Our target is a xylose isomerase-like TIM barrel domain-containing protein from the FCB group of bacteria. The site we are looking at is a stretch of its beta sheet, together with the neighbouring helices and loops, and the binder is a 64-residue miniprotein.

Here is the target: MGSPDRNSSYLYGVKILYEIHVGTAAVSAARTIELLPDFDPEHIGAIFDVPNMIRVGLEDSRMGLELLGPYLVHCHIGDGTPEAGARDGQGALQWSWVFSGLKEGVANIAQIIGDLKSVGYKGYISLEDFSPARDEDKLRDQGVYLQTLIRQESKTNC

And here is the starting binder: MKLVARPSEDGKSLEVTMIDSAGNVTEVTIPFTDPRTNKELNLTKVEAYDGGRRETYFIFPALQ

All the structures and binding effects we discuss are computed, and none has been measured. Each trial makes one substitution in the parent, meaning the best design up to that point.

To get our bearings, the binder's first strand runs past the target's Leu17, His74 and His76. Its fifth strand pairs with the target's strand at Ile125 and Leu127, beside the helical surface from Asp135 to Ile150.

## Trial 1: L3Q

L3Q in the binder is expected to lower affinity for the target sharply. Leu3, in the first strand, rests against the target's His74 and His76 and hydrogen-bonds to His76 through its backbone. With glutamine, no reliable bound arrangement emerges. A polar amide is probably a poor replacement for a hydrocarbon covering those rings.

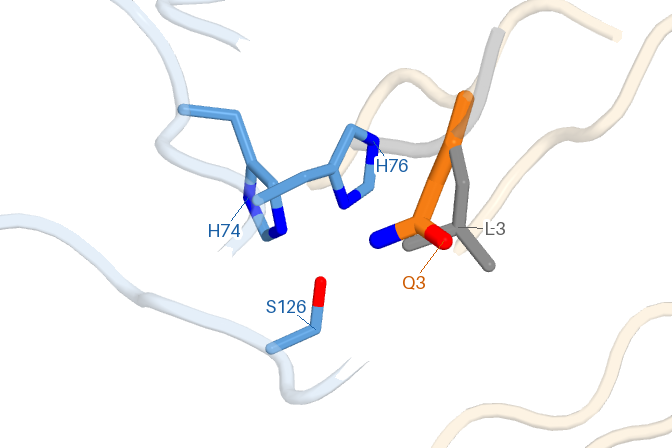
L3Q overlaid on the parent's pose by the target's His74, His76 and Ser126, with the old side chain gray, the new one orange and target residues blue. These views use one predicted model apiece and draw its polar contacts as dashes; only those that persist from model to model count as bonds in the text.

## Trial 2: K45E

After K45E, the binder shows a large predicted loss in affinity relative to the parent. Lys45, in the fourth strand, forms a salt bridge with the target's Asp135, and the variant cannot be placed with confidence. The binder's Glu47 already lies near that aspartate, so reversing the charge likely turns an attraction into a cluster of repelling acids.

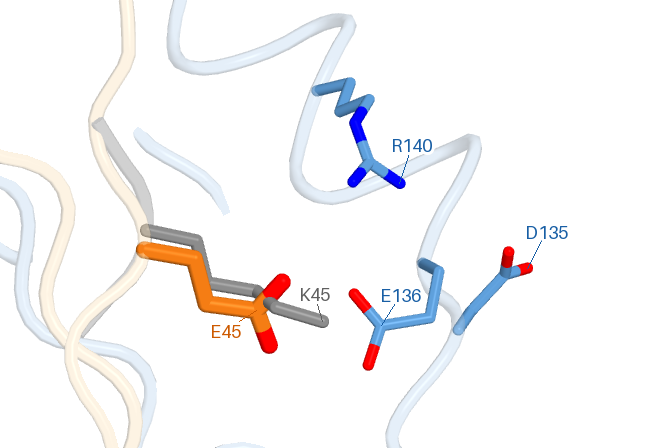
K45E beside the target's Asp135, Glu136 and Arg140.

## Trial 3: E55K

For the E55K variant, the modelled interface binds far worse. Glu55, in the fifth strand, leans on the target's Phe130, whereas with lysine the binder's position becomes uncertain. There is no salt bridge to the target to lose here, and the contacts leave the size of the effect unexplained.

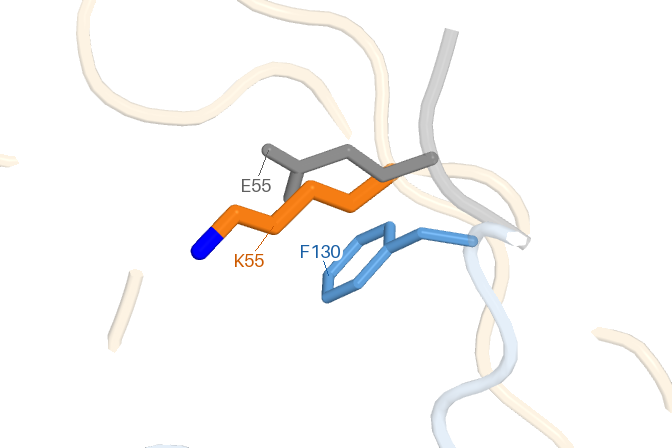
E55K next to the target's Phe130.

## Trial 4: F58L

F58L is expected to weaken binding greatly. Phe58, in the fifth strand, pairs its backbone with the target's Leu127 while its ring nestles among Leu127, Asp135 and Leu139. The variant has no dependable docking. Leucine is still hydrophobic, so the ring's size and flat shape seem to matter.

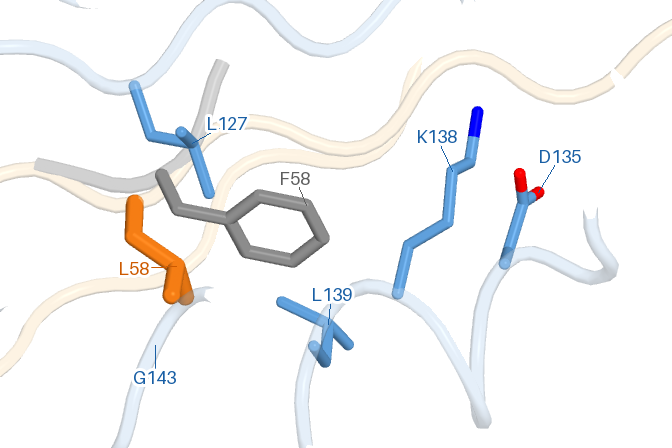
F58L among the target's Leu127, Asp135, Lys138, Leu139 and Gly143.

## Trial 5: L43A

After L43A, the binder shows a predicted gain in affinity over the parent. Leu43, in a loop, sits against the target's Leu139, which alanine only grazes. But the binder's Asn38 now meets Leu139, and the backbone of its Glu40 hydrogen-bonds to the target's Arg151, although its Lys2 lets go of Ile47. Perhaps the smaller side chain lets the loop settle against the helices. This variant becomes the parent.

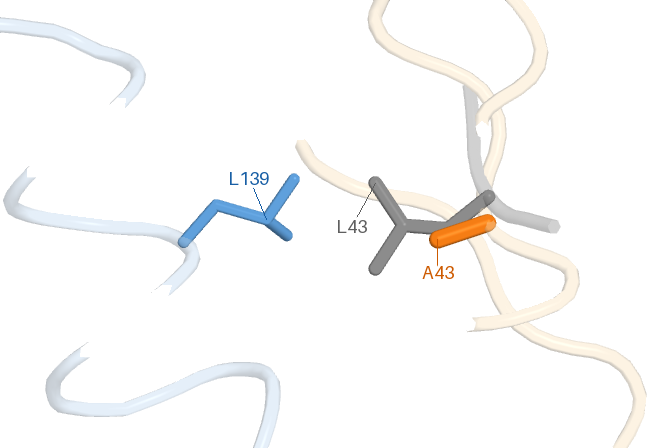
L43A facing the target's Leu139.

## Trial 6: F60D

With F60D, the modelled interface binds much worse, so we keep the parent. Phe60, in the fifth strand, pairs its backbone with the target's Ile125 and sets its ring among Leu127, Gly143, Leu146, Gln147 and Ile150. Aspartate yields no trustworthy complex, presumably because it underfills a mostly nonpolar pocket and brings a charge into it.

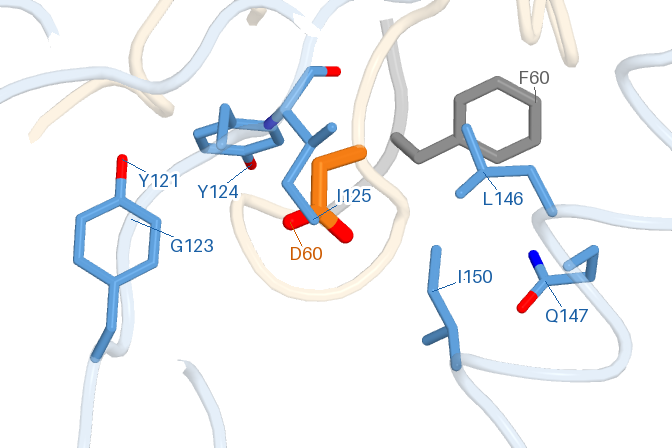
F60D overlaid on the parent's pose, near the target's Ile125, Leu146, Gln147 and Ile150.

## Trial 7: T17V

T17V is expected to leave affinity essentially intact. The binder's Thr17, in the second strand, just brushes the target's Tyr12, and the similarly shaped valine makes no lasting contact. The binder's Val4, Ile19 and Val25 lose contacts with the target's Tyr10 or Tyr12, while its Lys2 reaches Leu17 and its Gln64 reaches Arg151. These shifts may cancel out, and the parent stays.

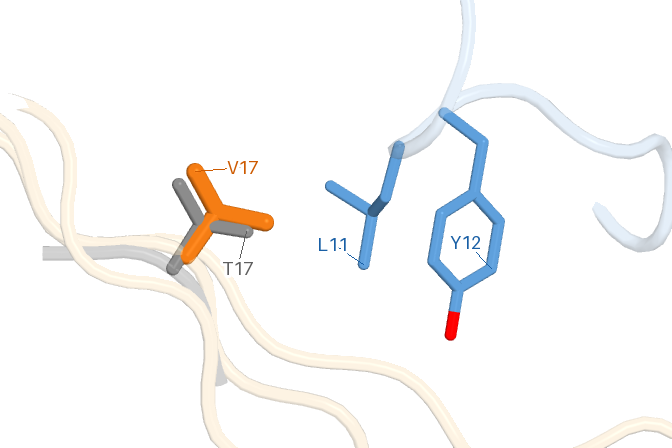
T17V near the target's Leu11 and Tyr12.

## Trial 8: K2R

After K2R, predicted affinity is on a par with the parent, which we retain. Lys2, in the first strand, lies against the target's Asn7 and Glu19; arginine keeps Glu19 and trades Asn7 for Ile47. Either long, positive side chain appears to suit this spot beside an acid.

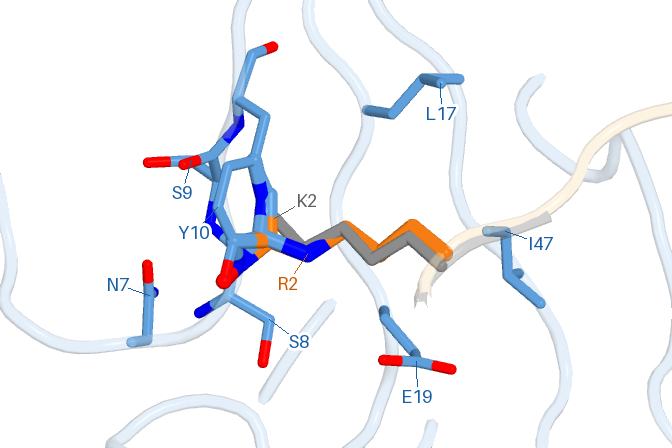
K2R with the target's Asn7, Leu17, Glu19 and Ile47.

## Trial 9: M1E

For the M1E variant, the modelled interface binds worse. The binder's Met1 only skims the target's Glu19 and His76, and glutamate skims Glu19 alone. Further along, the binder's Leu3 comes off both histidines and its Ala5 loses a backbone hydrogen bond to His74. Repulsion from Glu19 may be loosening the first strand.

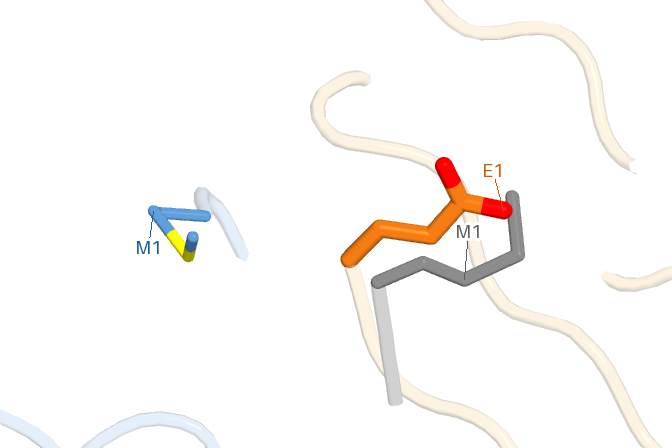
M1E in the binder, drawn with the target's own Met1.

## Trial 10: F60H

F60H is expected to cut affinity severely. We are back at the binder's Phe60, in the pocket lined by the target's Leu127, Leu146 and Ile150, and histidine gives no convincing bound structure. It is aromatic, but smaller and more polar. Taken with aspartate, this suggests the pocket needs nonpolar bulk.

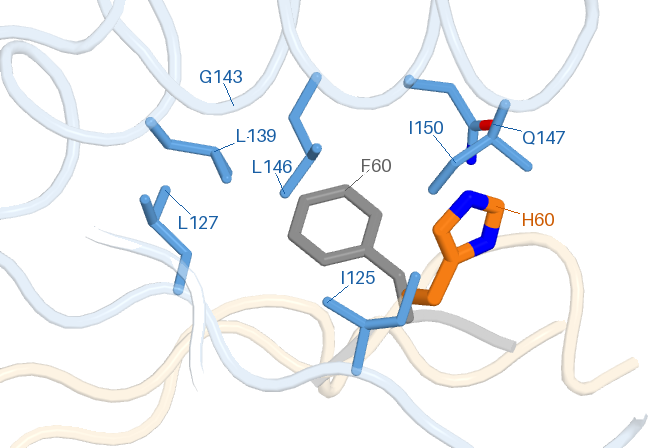
F60H overlaid on the parent's pose, among the target's Leu127, Gly143, Leu146, Gln147 and Ile150.

## Trial 11: G23Y

After G23Y, predicted affinity falls far below the parent's. Neither glycine nor tyrosine at this third-strand position holds a contact with the target. Yet the binder's Leu3 leaves the target's His74 and His76, and its Val4 leaves Tyr12. In exchange, its Ile30 and Phe32 reach Leu139 and its Met1 backbone bonds to Glu19. Glycine may allow a backbone shape that tyrosine strains, shifting the whole binder.

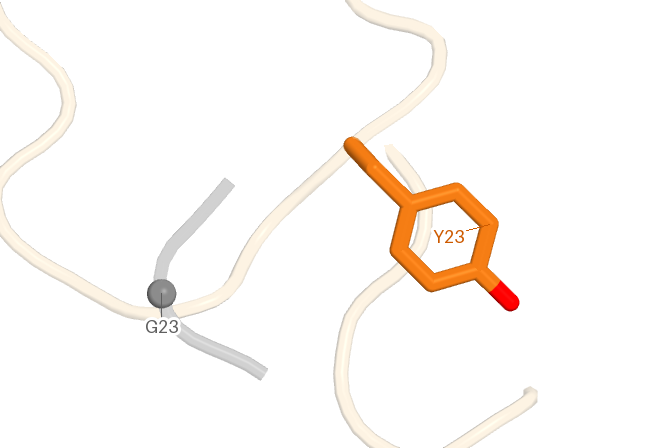
G23Y with the parent overlaid on the variant's pose, and no target residue near enough to draw.

## Trial 12: L14F

For L14F, the modelled interface binds far worse. Both leucine and phenylalanine at this second-strand position touch the target's Tyr124. The losses lie elsewhere: the binder's Leu3 parts from His76, its Val25 from Tyr10 and its Ala62 from Tyr121. The larger ring probably crowds the space and displaces its neighbours.

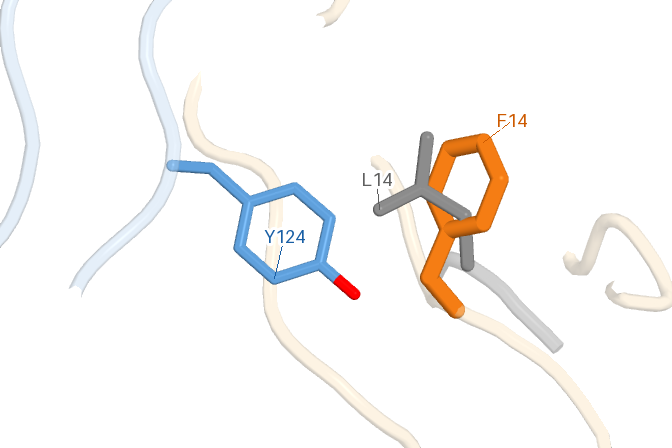
L14F against the target's Tyr124.

## Trial 13: A5Y

A5Y is expected to lower affinity drastically. Ala5, in the first strand, tucks against the target's Tyr124 while its backbone hydrogen-bonds to His74. With tyrosine, the binder finds no well-defined position. A backbone held this close likely leaves room for little more than a methyl group.

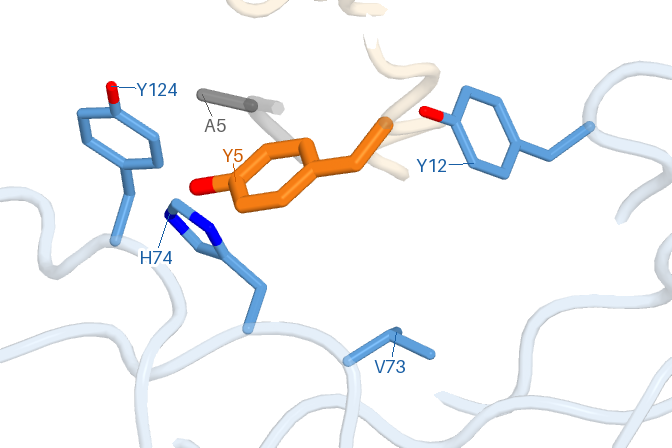
A5Y overlaid on the parent's pose, by the target's Tyr12, Val73, His74 and Tyr124.

## Trial 14: F32M

After F32M, the binder roughly matches the parent in predicted affinity. This loop position is only in glancing contact with the target's Tyr124, before and after. Another sizeable hydrophobic residue seems to serve equally well, and we stay with the parent.

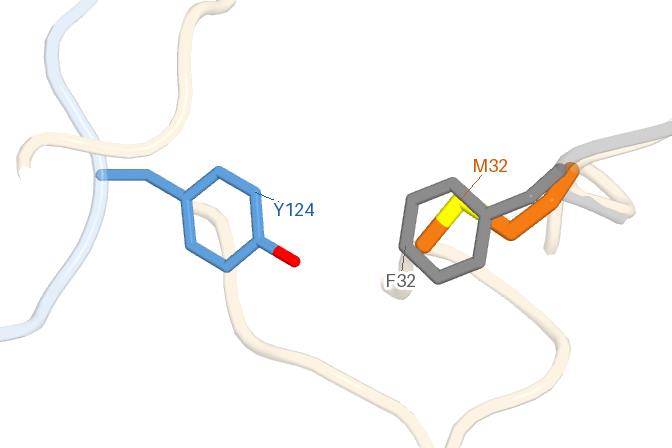
F32M near the target's Tyr124.

## Trial 15: V4E

For the V4E variant, the modelled interface binds much worse. Val4, in the first strand, fits among the target's Tyr12, Leu17, Ile47 and His74, and glutamate keeps only Leu17. The binder's Ala5 also loses His74 and Tyr124, and its Lys2 moves from Glu19 to Leu17. A carboxylate is costly to bury, which plausibly pushes the strand off this greasy patch.

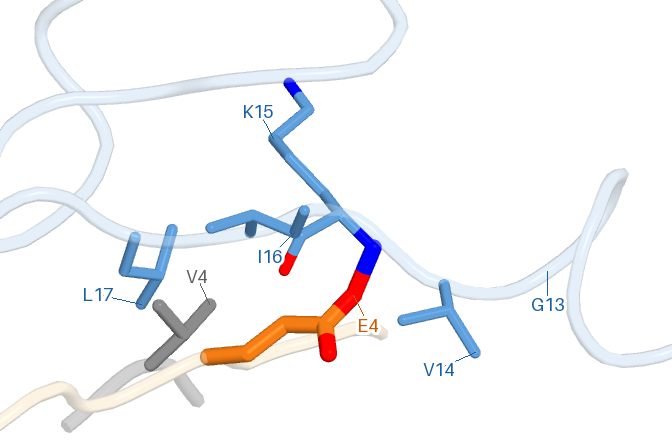
V4E with the parent overlaid on the variant's pose, beside the target's Gly13 through Leu17.

## Trial 16: I59F

I59F is expected to reduce affinity steeply. Ile59, in the fifth strand, lies on the target's Tyr124, while phenylalanine reaches to His74 and Ser126 instead. The binder's Leu3 then loses its packing and backbone bond with His76, and its Ala5 loses the bond to His74. The ring appears to intrude where the first strand docks.

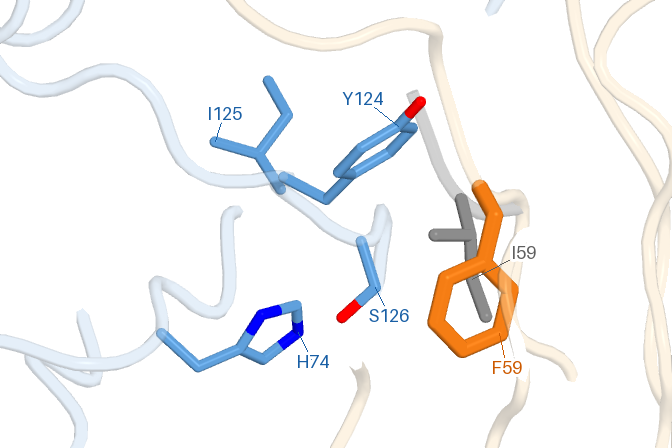
I59F among the target's His74, Tyr124, Ile125 and Ser126.

## Trial 17: V25G

After V25G, the binder shows a large predicted loss in affinity. Val25, in the third strand, touches the target's Tyr10, and with glycine there is no credible docked structure. That contact also disappeared with T17V at no net cost, so the likelier cause is the binder's fold: valine favors a strand, while glycine loosens it.

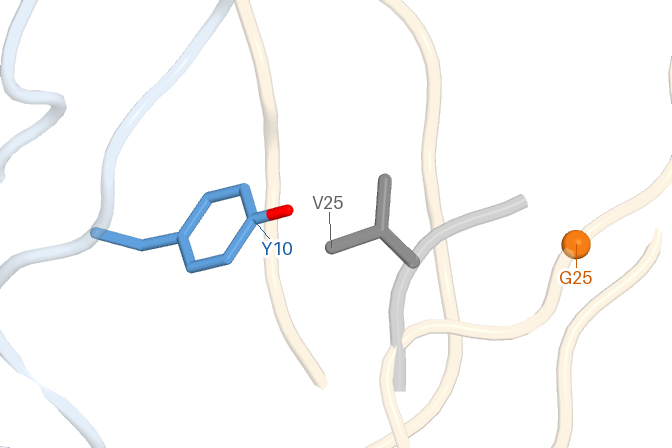
V25G overlaid on the parent's pose, near the target's Tyr10.

## Trial 18: P7K

For the P7K variant, the modelled interface binds better. Pro7, in the first strand, presses on the target's Tyr124, which lysine hardly reaches. The binder's Gln64 gains contact with the target's Ile150, and its Val25 gives up Tyr10. These changes do not clearly explain the gain, though removing proline's rigid ring may relax the strand. This becomes the parent, carrying L43A and P7K.

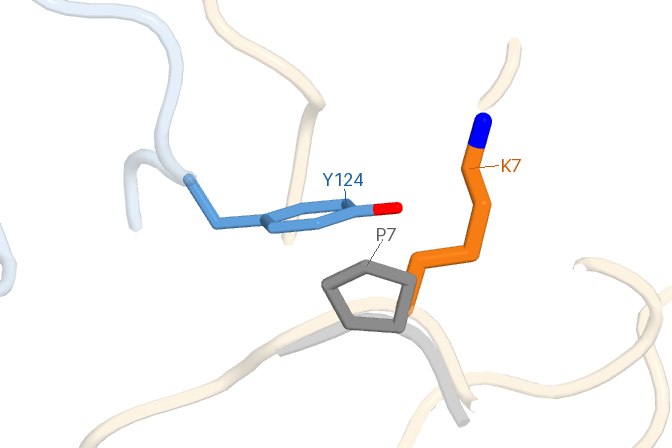
P7K beside the target's Tyr124.

## Trial 19: Y57F

Y57F is expected to lower affinity, so the parent stands. Tyr57, in the fifth strand, lies against the target's Ser126 and Glu128; phenylalanine keeps Glu128 but swaps Ser126 for His76. The binder's Leu3 loses His76, its Glu40 loses the bond to Arg151, and its Leu41 stops packing against Gln147. Its Leu63 picks up Lys117, while its Glu55 drifts near the like-charged Glu128. The hydroxyl may help position the ring on this polar surface.

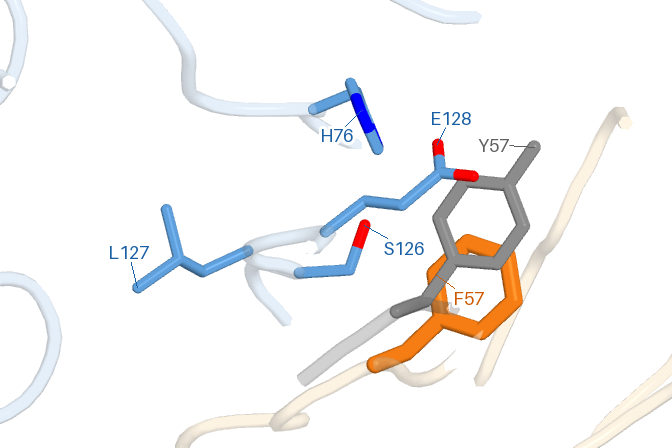
Y57F with the target's His76, Ser126, Leu127 and Glu128.

## What this target wants

The best design overall carries L43A and P7K. It is predicted to bind far better than the start, with a confidently modelled interface.

Here is its sequence: MKLVARKSEDGKSLEVTMIDSAGNVTEVTIPFTDPRTNKELNATKVEAYDGGRRETYFIFPALQ

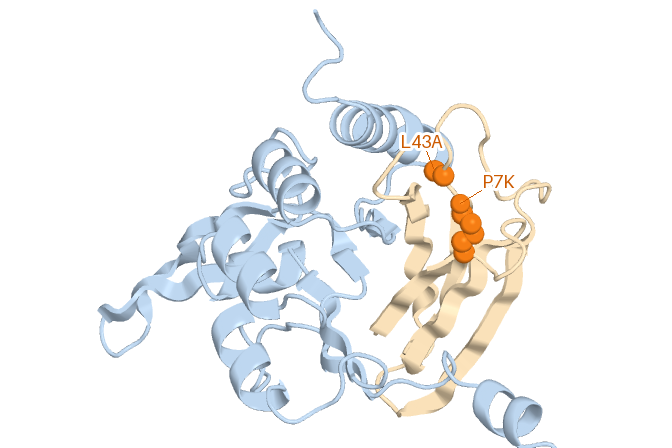
The final complex, with the target pale blue, the binder pale orange and the side chains changed from the start as orange spheres.

The predictions favor a binder held by its first and fifth strands. In the fifth, they favor phenylalanine at 58 and 60, packed between the target's sheet and helices, with isoleucine at 59 on Tyr124 and tyrosine at 57 by Ser126 and Glu128. In the first, they favor leucine at 3 on the target's His74 and His76, valine at 4 against Leu17 and Ile47, and a small alanine at 5. Leu3's contact with His76 is worth watching, because it vanishes in several variants predicted to bind worse.

For charge, the predictions favor the binder's Lys45 opposite Asp135, lysine or arginine at 2 near Glu19, and glutamate over lysine at 55. They also favor alanine at 43 and lysine at 7, even though both touch the target less than the residues they replace.

What they disfavor is polarity at binder positions 3, 4 and 60, a smaller side chain at 58, acids at 1 and 45, and aromatic bulk at 5, 14 and 59 around the target's Tyr124. Finally, they favor leaving the binder's Gly23 and Val25 alone, probably because these support the fold that presents everything else.